Our target is the 2Fe-2S iron-sulfur cluster-binding protein from Algiphilus sp., or possibly one domain of it.

Target sequence: MGKVIFIEADGNSRCLEAAEGQNLMQCAVDHLLPGIAGDCGGCCSCATCHAYVDPGWLAAAGVAGEEEQLMIEGAIEPQPNSRLLCQITMSKALDGVVIHLPEPAL

Starting binder, an antibody Fv with its VH and VL: VH: QVQLQQSGDDLVKPGASVKLSCKASGYTFTYYSMDWIKQRPGQGLEWIGRIEILIRRIYYNEIFKGKATLTVDISSSTAYIQLSSLSSEDSAVYFCARGLSPTMGLDYWGQGTSVTVSS VL: DIQMTQSPASLSASVGETVTITCRTSGDNDFFLAWYQQKQGKSPQLLVYNADKLEDGVPSRFSGSGSVTQYTLKISSLQPEDFGNYYCQHTLGLILTFGGGTKVEIK

Predicted structure:
């Protein structure tokens, strides 16, 4: 189990646990966090699990692949630290990771 | 060598506004938050607010909403606080400080800017 | 909102003594707590983050501990440069509150 700290757009925070091997989109959806929908179930064909990795965790989260980067370009307000949470898997290196959630969609 | 260089001390009249600056160097400006902290003479530290620069979000202590406005200029690596409708209770030292992550605290602080509101 | 109650407000100690400063939180803090030192006329400096992690360059005579609602900064074998003010801070959430401070003076 590793800690994931989700910061909502309004500043509210949740500290949740994800099992090693669990993707962070599933963690967020399982806890009904706003701003993460996961419509494609993690197959990297949509941007509904878009979030921002805190700069202190960019190295541990790894670099977005080519397909992920293309999907991120379609997300609302992409930034240099944008990732799709379905592409980030909990590991010991990510224990304590901080994720900033986007504004919830309509 | 990380540096946060704050603007010089100000003497201002009640009812006026003042804008203080904090110029960052020696690190990637957008990767850190910038926080502002007030300290009245002989008093403790009071958190004013935080700007998360990379995601462009600003969080305020409720008691400073309407008093303080936080902005940044990314091209000059400079953070600003504007204080409005100044009164004697606003006379204080104002610090800027950076944080890499909410869990890691504020690891570098500016030297502080003293604002004195005179009658 | 998490409120921070710091005790004692002041203490006097001799060089070589061990002192303990306590920060109590109004709710479960989940280790999101930092400690700062501020010497007279200077900016605060980070000592401890995440409740018990020592910032680089801080002497090992400083240590943080605690959990849930009670957190402690311990200074073992006080040195002349350790006299000053100490603040705890809640570091996650909507309001990043500082404790009221503890003044450590030479006896």
């Amino acid at each position: 189990m590793g800690k994931v700290i989700f910061i909502e757009a309004d500043g509210n925070s949740r500290c949740l646990e994800a099992a090693e091997g669990q993707n962070l989109m599933q963690c967020a959806v399982d806890h009904l966090l706003p701003g993460i929908a996961g419509d494609c179930g993690g197959c990297c064909s949509c941007a509904t699990c878009h979030a921002y990795v805190d700069p202190g965790w960019l190295a541990a989260a790894g670099v977005a692949g080519e397909e992920e980067q293309l999907m991120i370009e379609g997300a609302i307000e992409p930034q240099p630290n944008s990732r799709l949470l379905c592409q980030i898997t909990m590991s010991k290196a990510l224990d304590g990771v901080v994720i900033h959630l986007p504004e919830p969609a309509l | 060598q990380v540096q946060l260089q704050q603007s010089g001390d100000d003497l201002v009249k009640p009812g006026a506004s003042v804008k203080l600056s904090c110029k960052a160097s020696g690190y990637t400006f957008t990767y850190y938050s910038m926080d502002w902290i007030k300290q009245r003479p002989g008093q403790g530290l009071e958190w004013i607010g935080r700007i998360e620069i990379l995601i462009r979000r600003i969080y305020y202590n409720e008691i400073f909403k309407g008093k303080a406005t936080l902005t940044v200029d990314i091209s000059s690596s400079t953070a600003y606080i504007q204080l409005s409708s100044l009164s004697s209770e606003d006379s204080a030292v104002y610090f800027c400080a950076r944080g890499l992550s909410p869990t890691m605290g504020l690891d570098y602080w500016g030297q502080g800017t003293s604002v004195t509101v005179s009658s | 909102d998490i409120q921070m109650t710091q005790s004692p407000a002041s203490l006097s100690a001799s060089v070589g003594e061990t002192v303990t400063i306590t920060c109590r939180t109004s709710g479960d803090n989940d280790f999101f707590l930092a400690w700062y030192q501020q010497k007279q006329g200077k900016s605060p400096q980070l000592l401890v983050y995440n409740a018990d992690k020592l910032e680089d360059g801080v002497p090992s005579r400083f240590s943080g501990s605690g959990s849930v609602t009670q957190y402690t900064l311990k200074i073992s074998s006080l040195q002349p440069e350790d006299f000053g003010n100490y603040y705890c801070q809640h570091t996650l959430g909507l309001i990043l509150t500082f404790g009221g401070g503890t003044k450590v003076e030479i006896k």

Every structure and every effect described here is computed by a structural model, not measured, so take them as likely but unverified.

We begin with two mutations made together, VH I55Y and VL F32Y, counting residues sequentially along each chain. Once both are in the sequence, affinity is predicted to be much lower. In the starting design, VH Ile55, in CDR-H2, sits against Tyr52 and His100 of the target, while VL Phe32, in CDR-L1, rests on target Ile5. With the two tyrosines, the model no longer settles on a reliable placement. Tyrosine is bulkier than isoleucine and more polar than phenylalanine, so either change could plausibly hurt, and this step can't separate them. The starting design remains the incumbent.

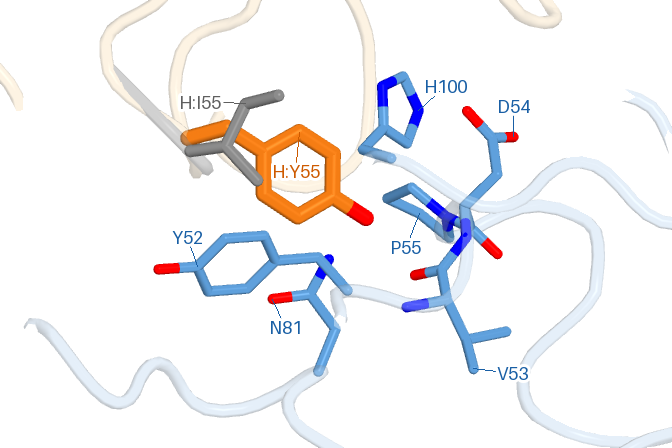
VH I55Y laid onto the earlier design's pose, with the old side chain in gray, the new one in orange, and target residues including Tyr52, Pro55 and His100 in blue. In every panel, a dashed line is a polar contact in that particular model; the description keeps to bonds found in a majority of the models.

The next step is a single mutation in CDR-L3, VL I95R. The I95R variant is likely to bind the target more avidly than the incumbent. What does the arginine touch? Nothing steadily, and neither did the isoleucine. The changes appear elsewhere: VH Glu52 now lies against target His100, and VH Tyr59 reaches target Asp10. Those contacts may contribute, but they don't tell us how residue 95 produces the gain. We carry I95R forward.

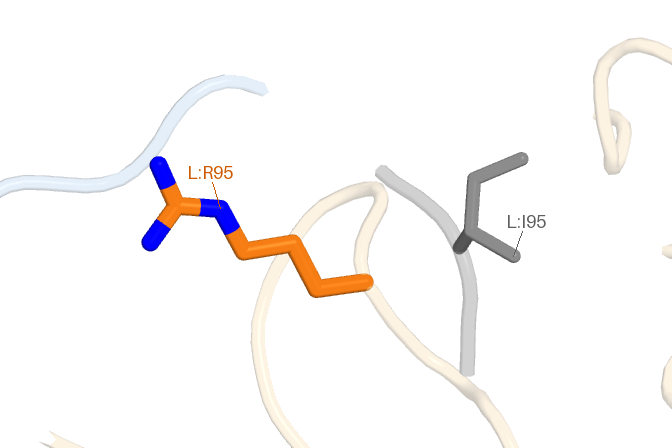
VL I95R, with no target residue close enough to be drawn.

Now to CDR-H3, and VH S101T. Modeling suggests that, upon S101T, the binder retains its affinity for the target. Ser101 hydrogen-bonds to target Asp54, and Thr101 does the same. Both side chains carry a hydroxyl, so threonine can plausibly stand in for serine, its extra methyl making little difference. The incumbent is unchanged.

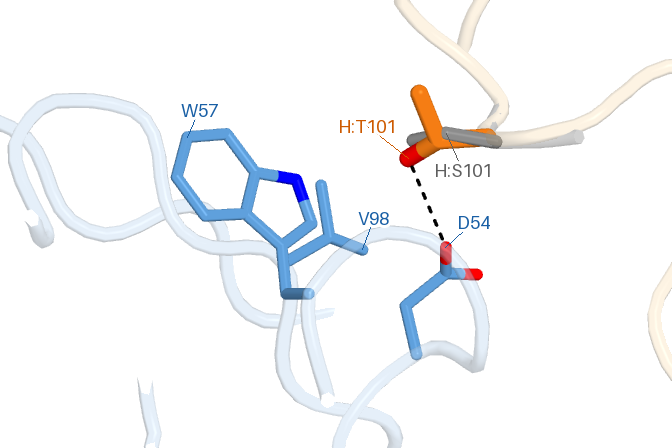
VH S101T, with target residues Asp54, Trp57 and Val98.

Here we pair VH I55L with VL L94A. Once both are in the sequence, affinity is predicted to be about the same. Leu55 keeps the isoleucine's contacts with target Tyr52 and His100. In CDR-L3, Ala94 still touches target Gly11, but the backbone-to-backbone hydrogen bond there is gone. Around them, VL Arg95 gains a hydrogen bond to the backbone of target Asp10, while VH Glu52 loses His100 and VH Leu54 loses Pro55. Gains and losses may offset one another, but the pair hides what each mutation does. Neither is kept.

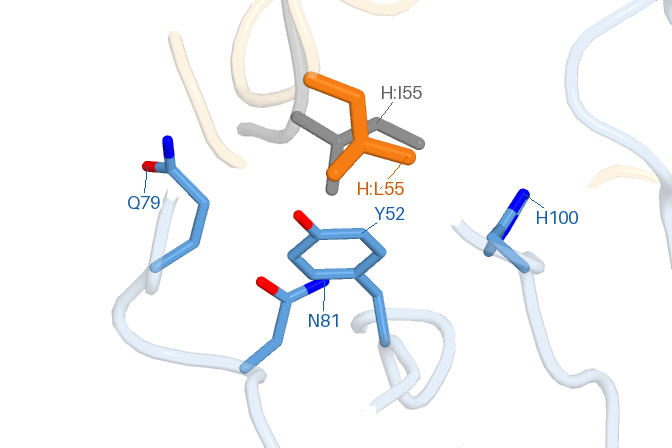
VH I55L, with target residues Tyr52, Gln79, Asn81 and His100.

Back in CDR-H2, we try VH R57T. The R57T variant is likely to bind the target much less avidly than the incumbent. Arg57 lies against target Ala9 and hydrogen-bonds to the backbone of target Leu101. Threonine is shorter and uncharged, so it probably can't replace that combined reach and polarity. The model finds no dependable placement for the variant, and the arginine stays.

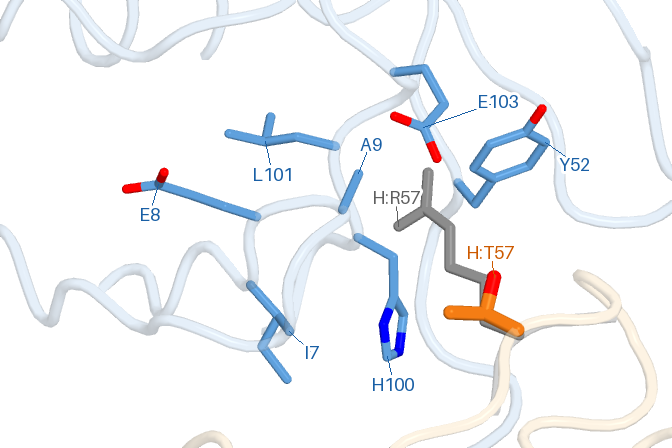
VH R57T laid onto the earlier design's pose, with target residues including Ala9, His100 and Leu101.

The next pair is VH Y59M and VL F31Q. Modeling suggests that, upon this double change, the binder loses much of its affinity for the target. Tyr59, in CDR-H2, contacts target Asp10 and Gly11. Phe31, in CDR-L1, only grazes target Lys3. Methionine gives up tyrosine's aromatic ring and hydroxyl, a plausible cost at the busier of the two sites, but the mutations arrive together and the predicted pose is unreliable. The incumbent stands.

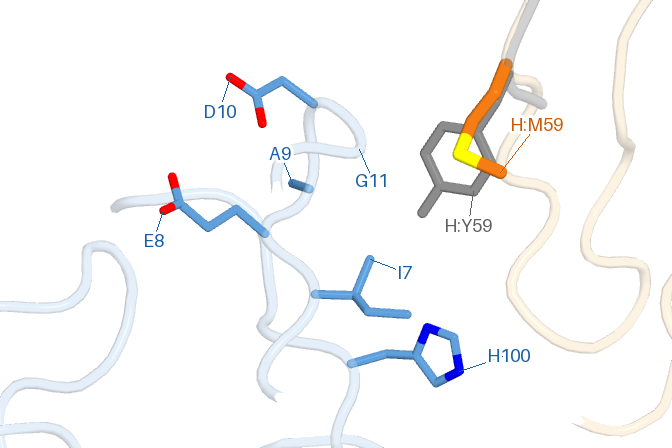
VH Y59M laid onto the earlier design's pose, with target residues including Ala9, Asp10 and Gly11.

Staying with the light chain, we combine VL F32V and VL L94D. Once both are in the sequence, affinity is predicted to be much lower. Phe32 had been resting on target Ile5 and Cys15, and Leu94 had both side-chain contact and a backbone hydrogen bond with target Gly11. Val32 and Asp94 make no steady contact, and the whole pose shifts. One swap removes an aromatic ring and the other puts a charge where a greasy side chain was; either might contribute. We keep the incumbent.

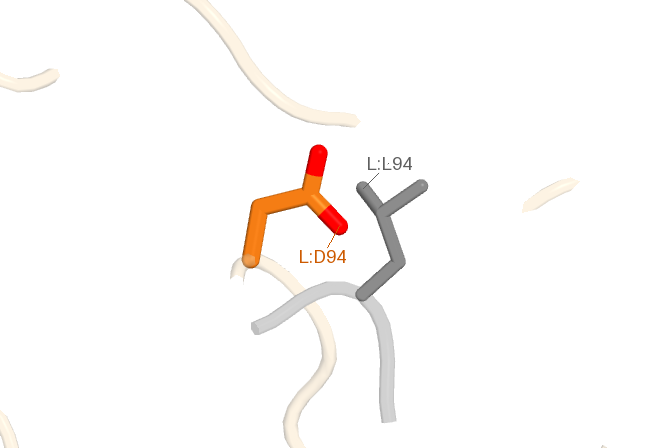
VL L94D, with the old binder laid onto the new pose and no target residue close enough to be drawn.

VH I55Y now comes back, this time alone. The I55Y variant is likely to bind the target much less avidly than the incumbent. So this tyrosine is enough by itself for a large predicted loss, though VL F32Y remains unjudged. Ile55 is in contact with target Tyr52 and His100, and the larger, more polar tyrosine probably fits poorly there. Again the model can't place the variant with confidence, and Ile55 stays.

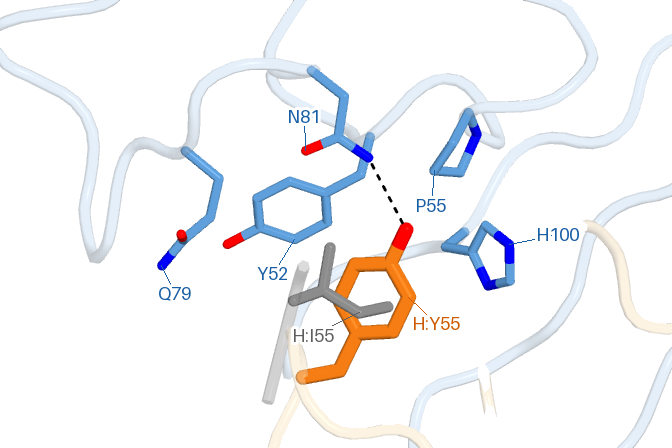
VH I55Y, with target residues including Tyr52, Pro55 and His100.

We return to the arginine in CDR-H2 with VH R57I. Modeling suggests that, upon R57I, the binder loses much of its affinity for the target. Isoleucine could still offer a greasy surface to target Ala9, but it has no polar group with which to replace arginine's hydrogen bond to the backbone of target Leu101. That is a likely reason for the drop, though the variant's own pose is too uncertain to show it. Arg57 remains.

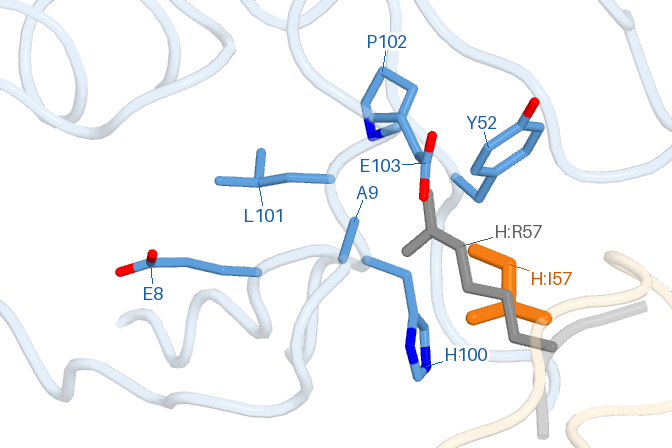
VH R57I, with target residues including Ala9, His100 and Leu101.

In CDR-L3 we make a small change, VL G93S. Once G93S is in the sequence, affinity is predicted to be about the same. Glycine and serine both just brush target Gly11 and Ser13. Nearby, VH Thr103 picks up target Ile5, and the backbone of VL Leu92 hydrogen-bonds to target Ser13, yet these additions bring no clear predicted benefit. Serine is small, which may be why it is tolerated. The incumbent is unchanged.

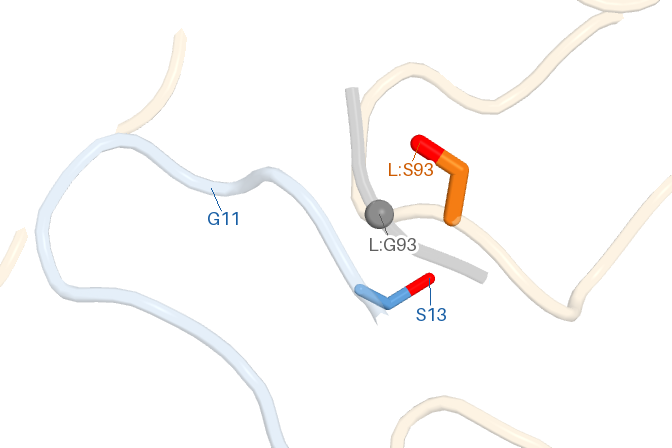
VL G93S, with target residues Gly11 and Ser13.

Over in CDR-H1, the mutation is VH Y31V. The Y31V variant is likely to bind the target about as well as the incumbent. Tyr31 lies against target Pro55, whereas the smaller valine only skims it. Losing most of that contact costs little in the prediction, so the aromatic ring seems dispensable here. We leave the tyrosine in place.

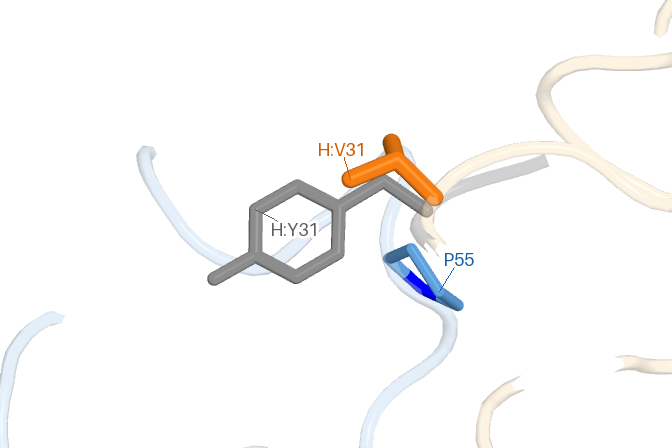
VH Y31V, with target residue Pro55.

Arg57 gets another replacement, VH R57Y. Modeling suggests that, upon R57Y, the binder loses affinity for the target. The predicted loss is plain, but smaller than with threonine or isoleucine. Tyr57 finds target Pro55 in a different pose, giving up Ala9 and the hydrogen bond to the Leu101 backbone. A large side chain may recover something, but not what the long, charged arginine provides. Arg57 stays in the incumbent.

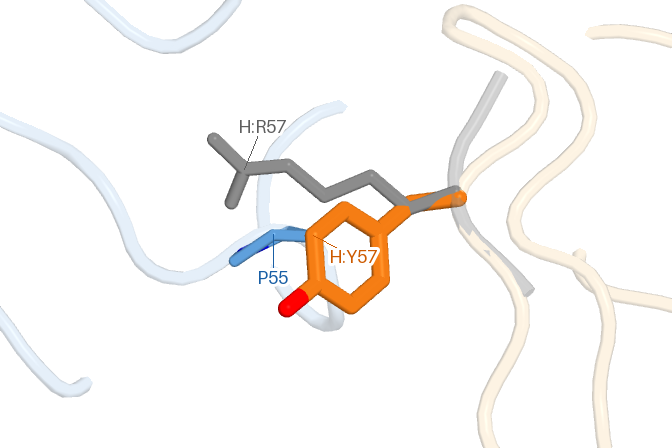
VH R57Y, with the old binder laid onto the new pose and target residue Pro55.

Two heavy-chain mutations come next, VH E52L in CDR-H2 and VH T103Q in CDR-H3. Once both are in the sequence, affinity is predicted to be higher. Glu52 had sat near target Asp54, two negative charges close together; Leu52 removes that clash and merely grazes His100. Thr103 had little more than a glancing contact with target Val98, but Gln103 lies against target Trp57, hydrogen-bonds to it, and hydrogen-bonds to the backbone of target Gly96. Both changes make chemical sense, but we can't divide the credit. Both are carried forward.

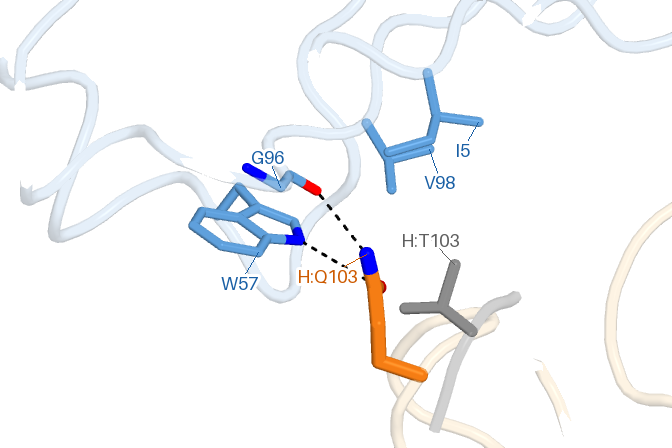
VH T103Q, with target residues Ile5, Trp57, Gly96 and Val98.

With a new incumbent, we repeat VH S101T. The S101T variant is likely to bind the target about as well as the incumbent. Ser101 now only brushes target Asp54, Gly56 and Trp57. Thr101 settles against Gly56, while neighboring Gln103 loses its hydrogen bond to Trp57. The two effects may roughly cancel. Ser101 stays.

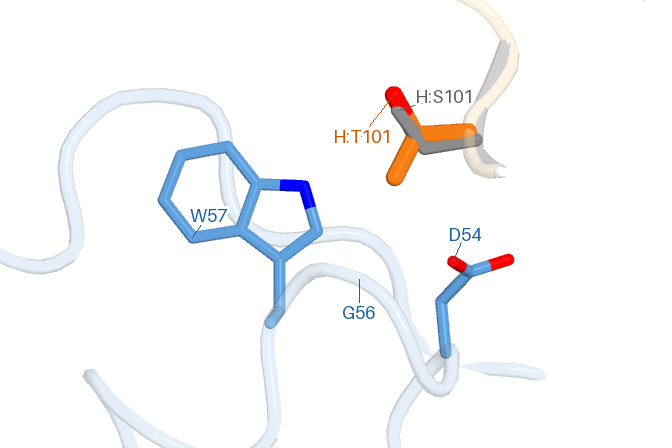
VH S101T, with target residues Asp54, Gly56 and Trp57.

On the light chain, we now pair VL D30R with VL G93V. Modeling suggests that, upon this pair of changes, the binder loses affinity for the target. Asp30, in CDR-L1, forms a salt bridge with target Lys3; arginine has the same charge as that lysine and makes no steady contact. Position 93 still only grazes Gly11. VL Leu92 also loses target Ile5 and Ile7, and VH Gln103 loses its hydrogen bond to Trp57. The lost salt bridge is a reasonable suspect, but G93V isn't cleared. Neither mutation is kept.

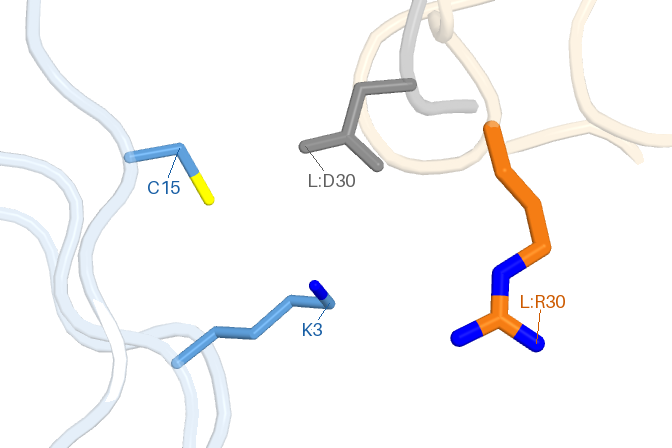
VL D30R, with target residues Lys3 and Cys15.

VH I55L also returns, now by itself on the improved background. The I55L variant is likely to bind the target more avidly than the incumbent. Yet leucine touches the same two target residues as isoleucine, Tyr52 and His100. The two side chains are equal in size and differ only in branching, so the contacts don't explain the gain. Leu55 is carried forward.

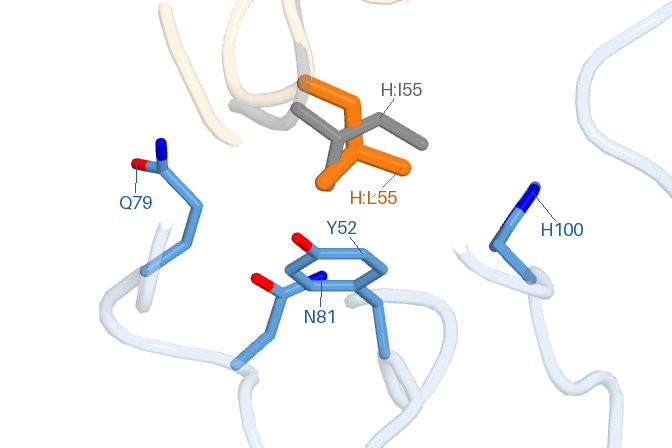
VH I55L, with target residues Tyr52, Gln79, Asn81 and His100.

Next come VH Y59D and VL D30S together. Once both are in the sequence, affinity is predicted to be much lower. Tyr59 contacts target Asp10 and Gly11 and hydrogen-bonds to the backbone of Ala9; aspartate there would bring a negative charge near Asp10. Serine at VL 30 can't keep the salt bridge with Lys3. Either loss could matter, and the model offers no trustworthy pose to separate them. The incumbent holds.

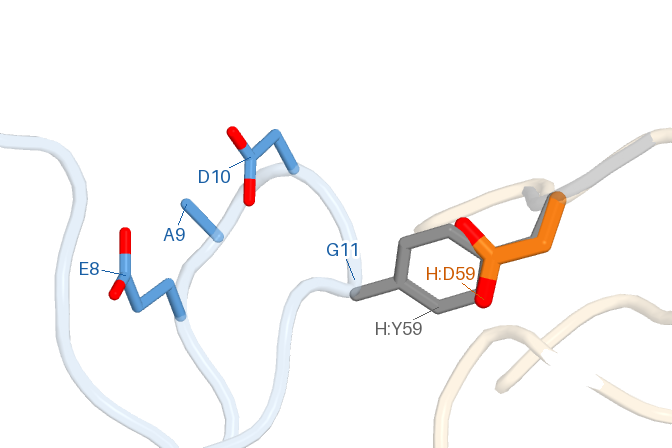
VH Y59D laid onto the earlier design's pose, with target residues Glu8, Ala9, Asp10 and Gly11.

The best design overall therefore carries VL I95R, VH E52L, VH T103Q and VH I55L, and its predicted affinity is far better than the starting binder's.

Final binder, VH and VL: VH: QVQLQQSGDDLVKPGASVKLSCKASGYTFTYYSMDWIKQRPGQGLEWIGRILILLRRIYYNEIFKGKATLTVDISSSTAYIQLSSLSSEDSAVYFCARGLSPQMGLDYWGQGTSVTVSS VL: DIQMTQSPASLSASVGETVTITCRTSGDNDFFLAWYQQKQGKSPQLLVYNADKLEDGVPSRFSGSGSVTQYTLKISSLQPEDFGNYYCQHTLGLRLTFGGGTKVEIK

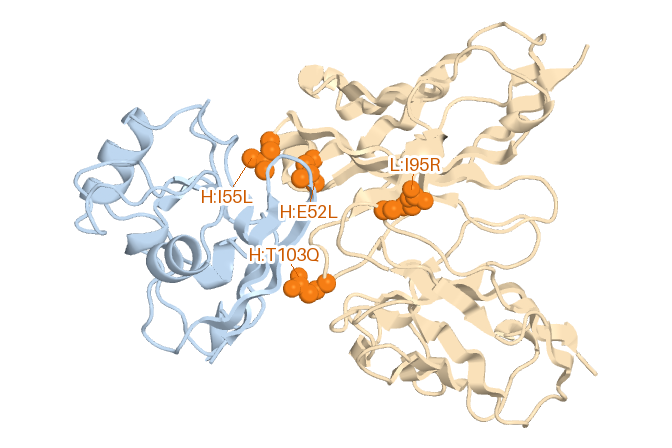
The whole final complex, with the target in pale blue, the binder in pale orange, and the side chains that differ from the start as orange spheres.

So what does this target want from a binder? The predictions favor a heavy chain anchored through CDR-H2. At VH 55, use a compact aliphatic side chain against target Tyr52 and His100, preferably leucine on the improved background, and avoid tyrosine. At VH 57, keep arginine, for Ala9 and the Leu101 backbone; threonine, isoleucine and tyrosine all fall short. At VH 59, tyrosine looks worth keeping beside Ala9, Asp10 and Gly11, although both replacements were tested alongside another mutation.

Near target Asp54, leucine at VH 52 avoids glutamate's like charge, and glutamine at VH 103 suits Trp57 and the Gly96 backbone, but their benefit is established only as a pair. On the light chain, the predictions lean toward an acidic residue at VL 30 facing Lys3, and toward greasy side chains at VL 32 and VL 92 near Ile5, again without a test that isolates any of them. At VL 94, aspartate is a doubtful choice, while alanine looks tolerable in combination. Arginine at VL 95 helps for reasons the contacts don't reveal. VH 31, VH 101 and VL 93 look more forgiving: valine, threonine and serine, respectively, change little.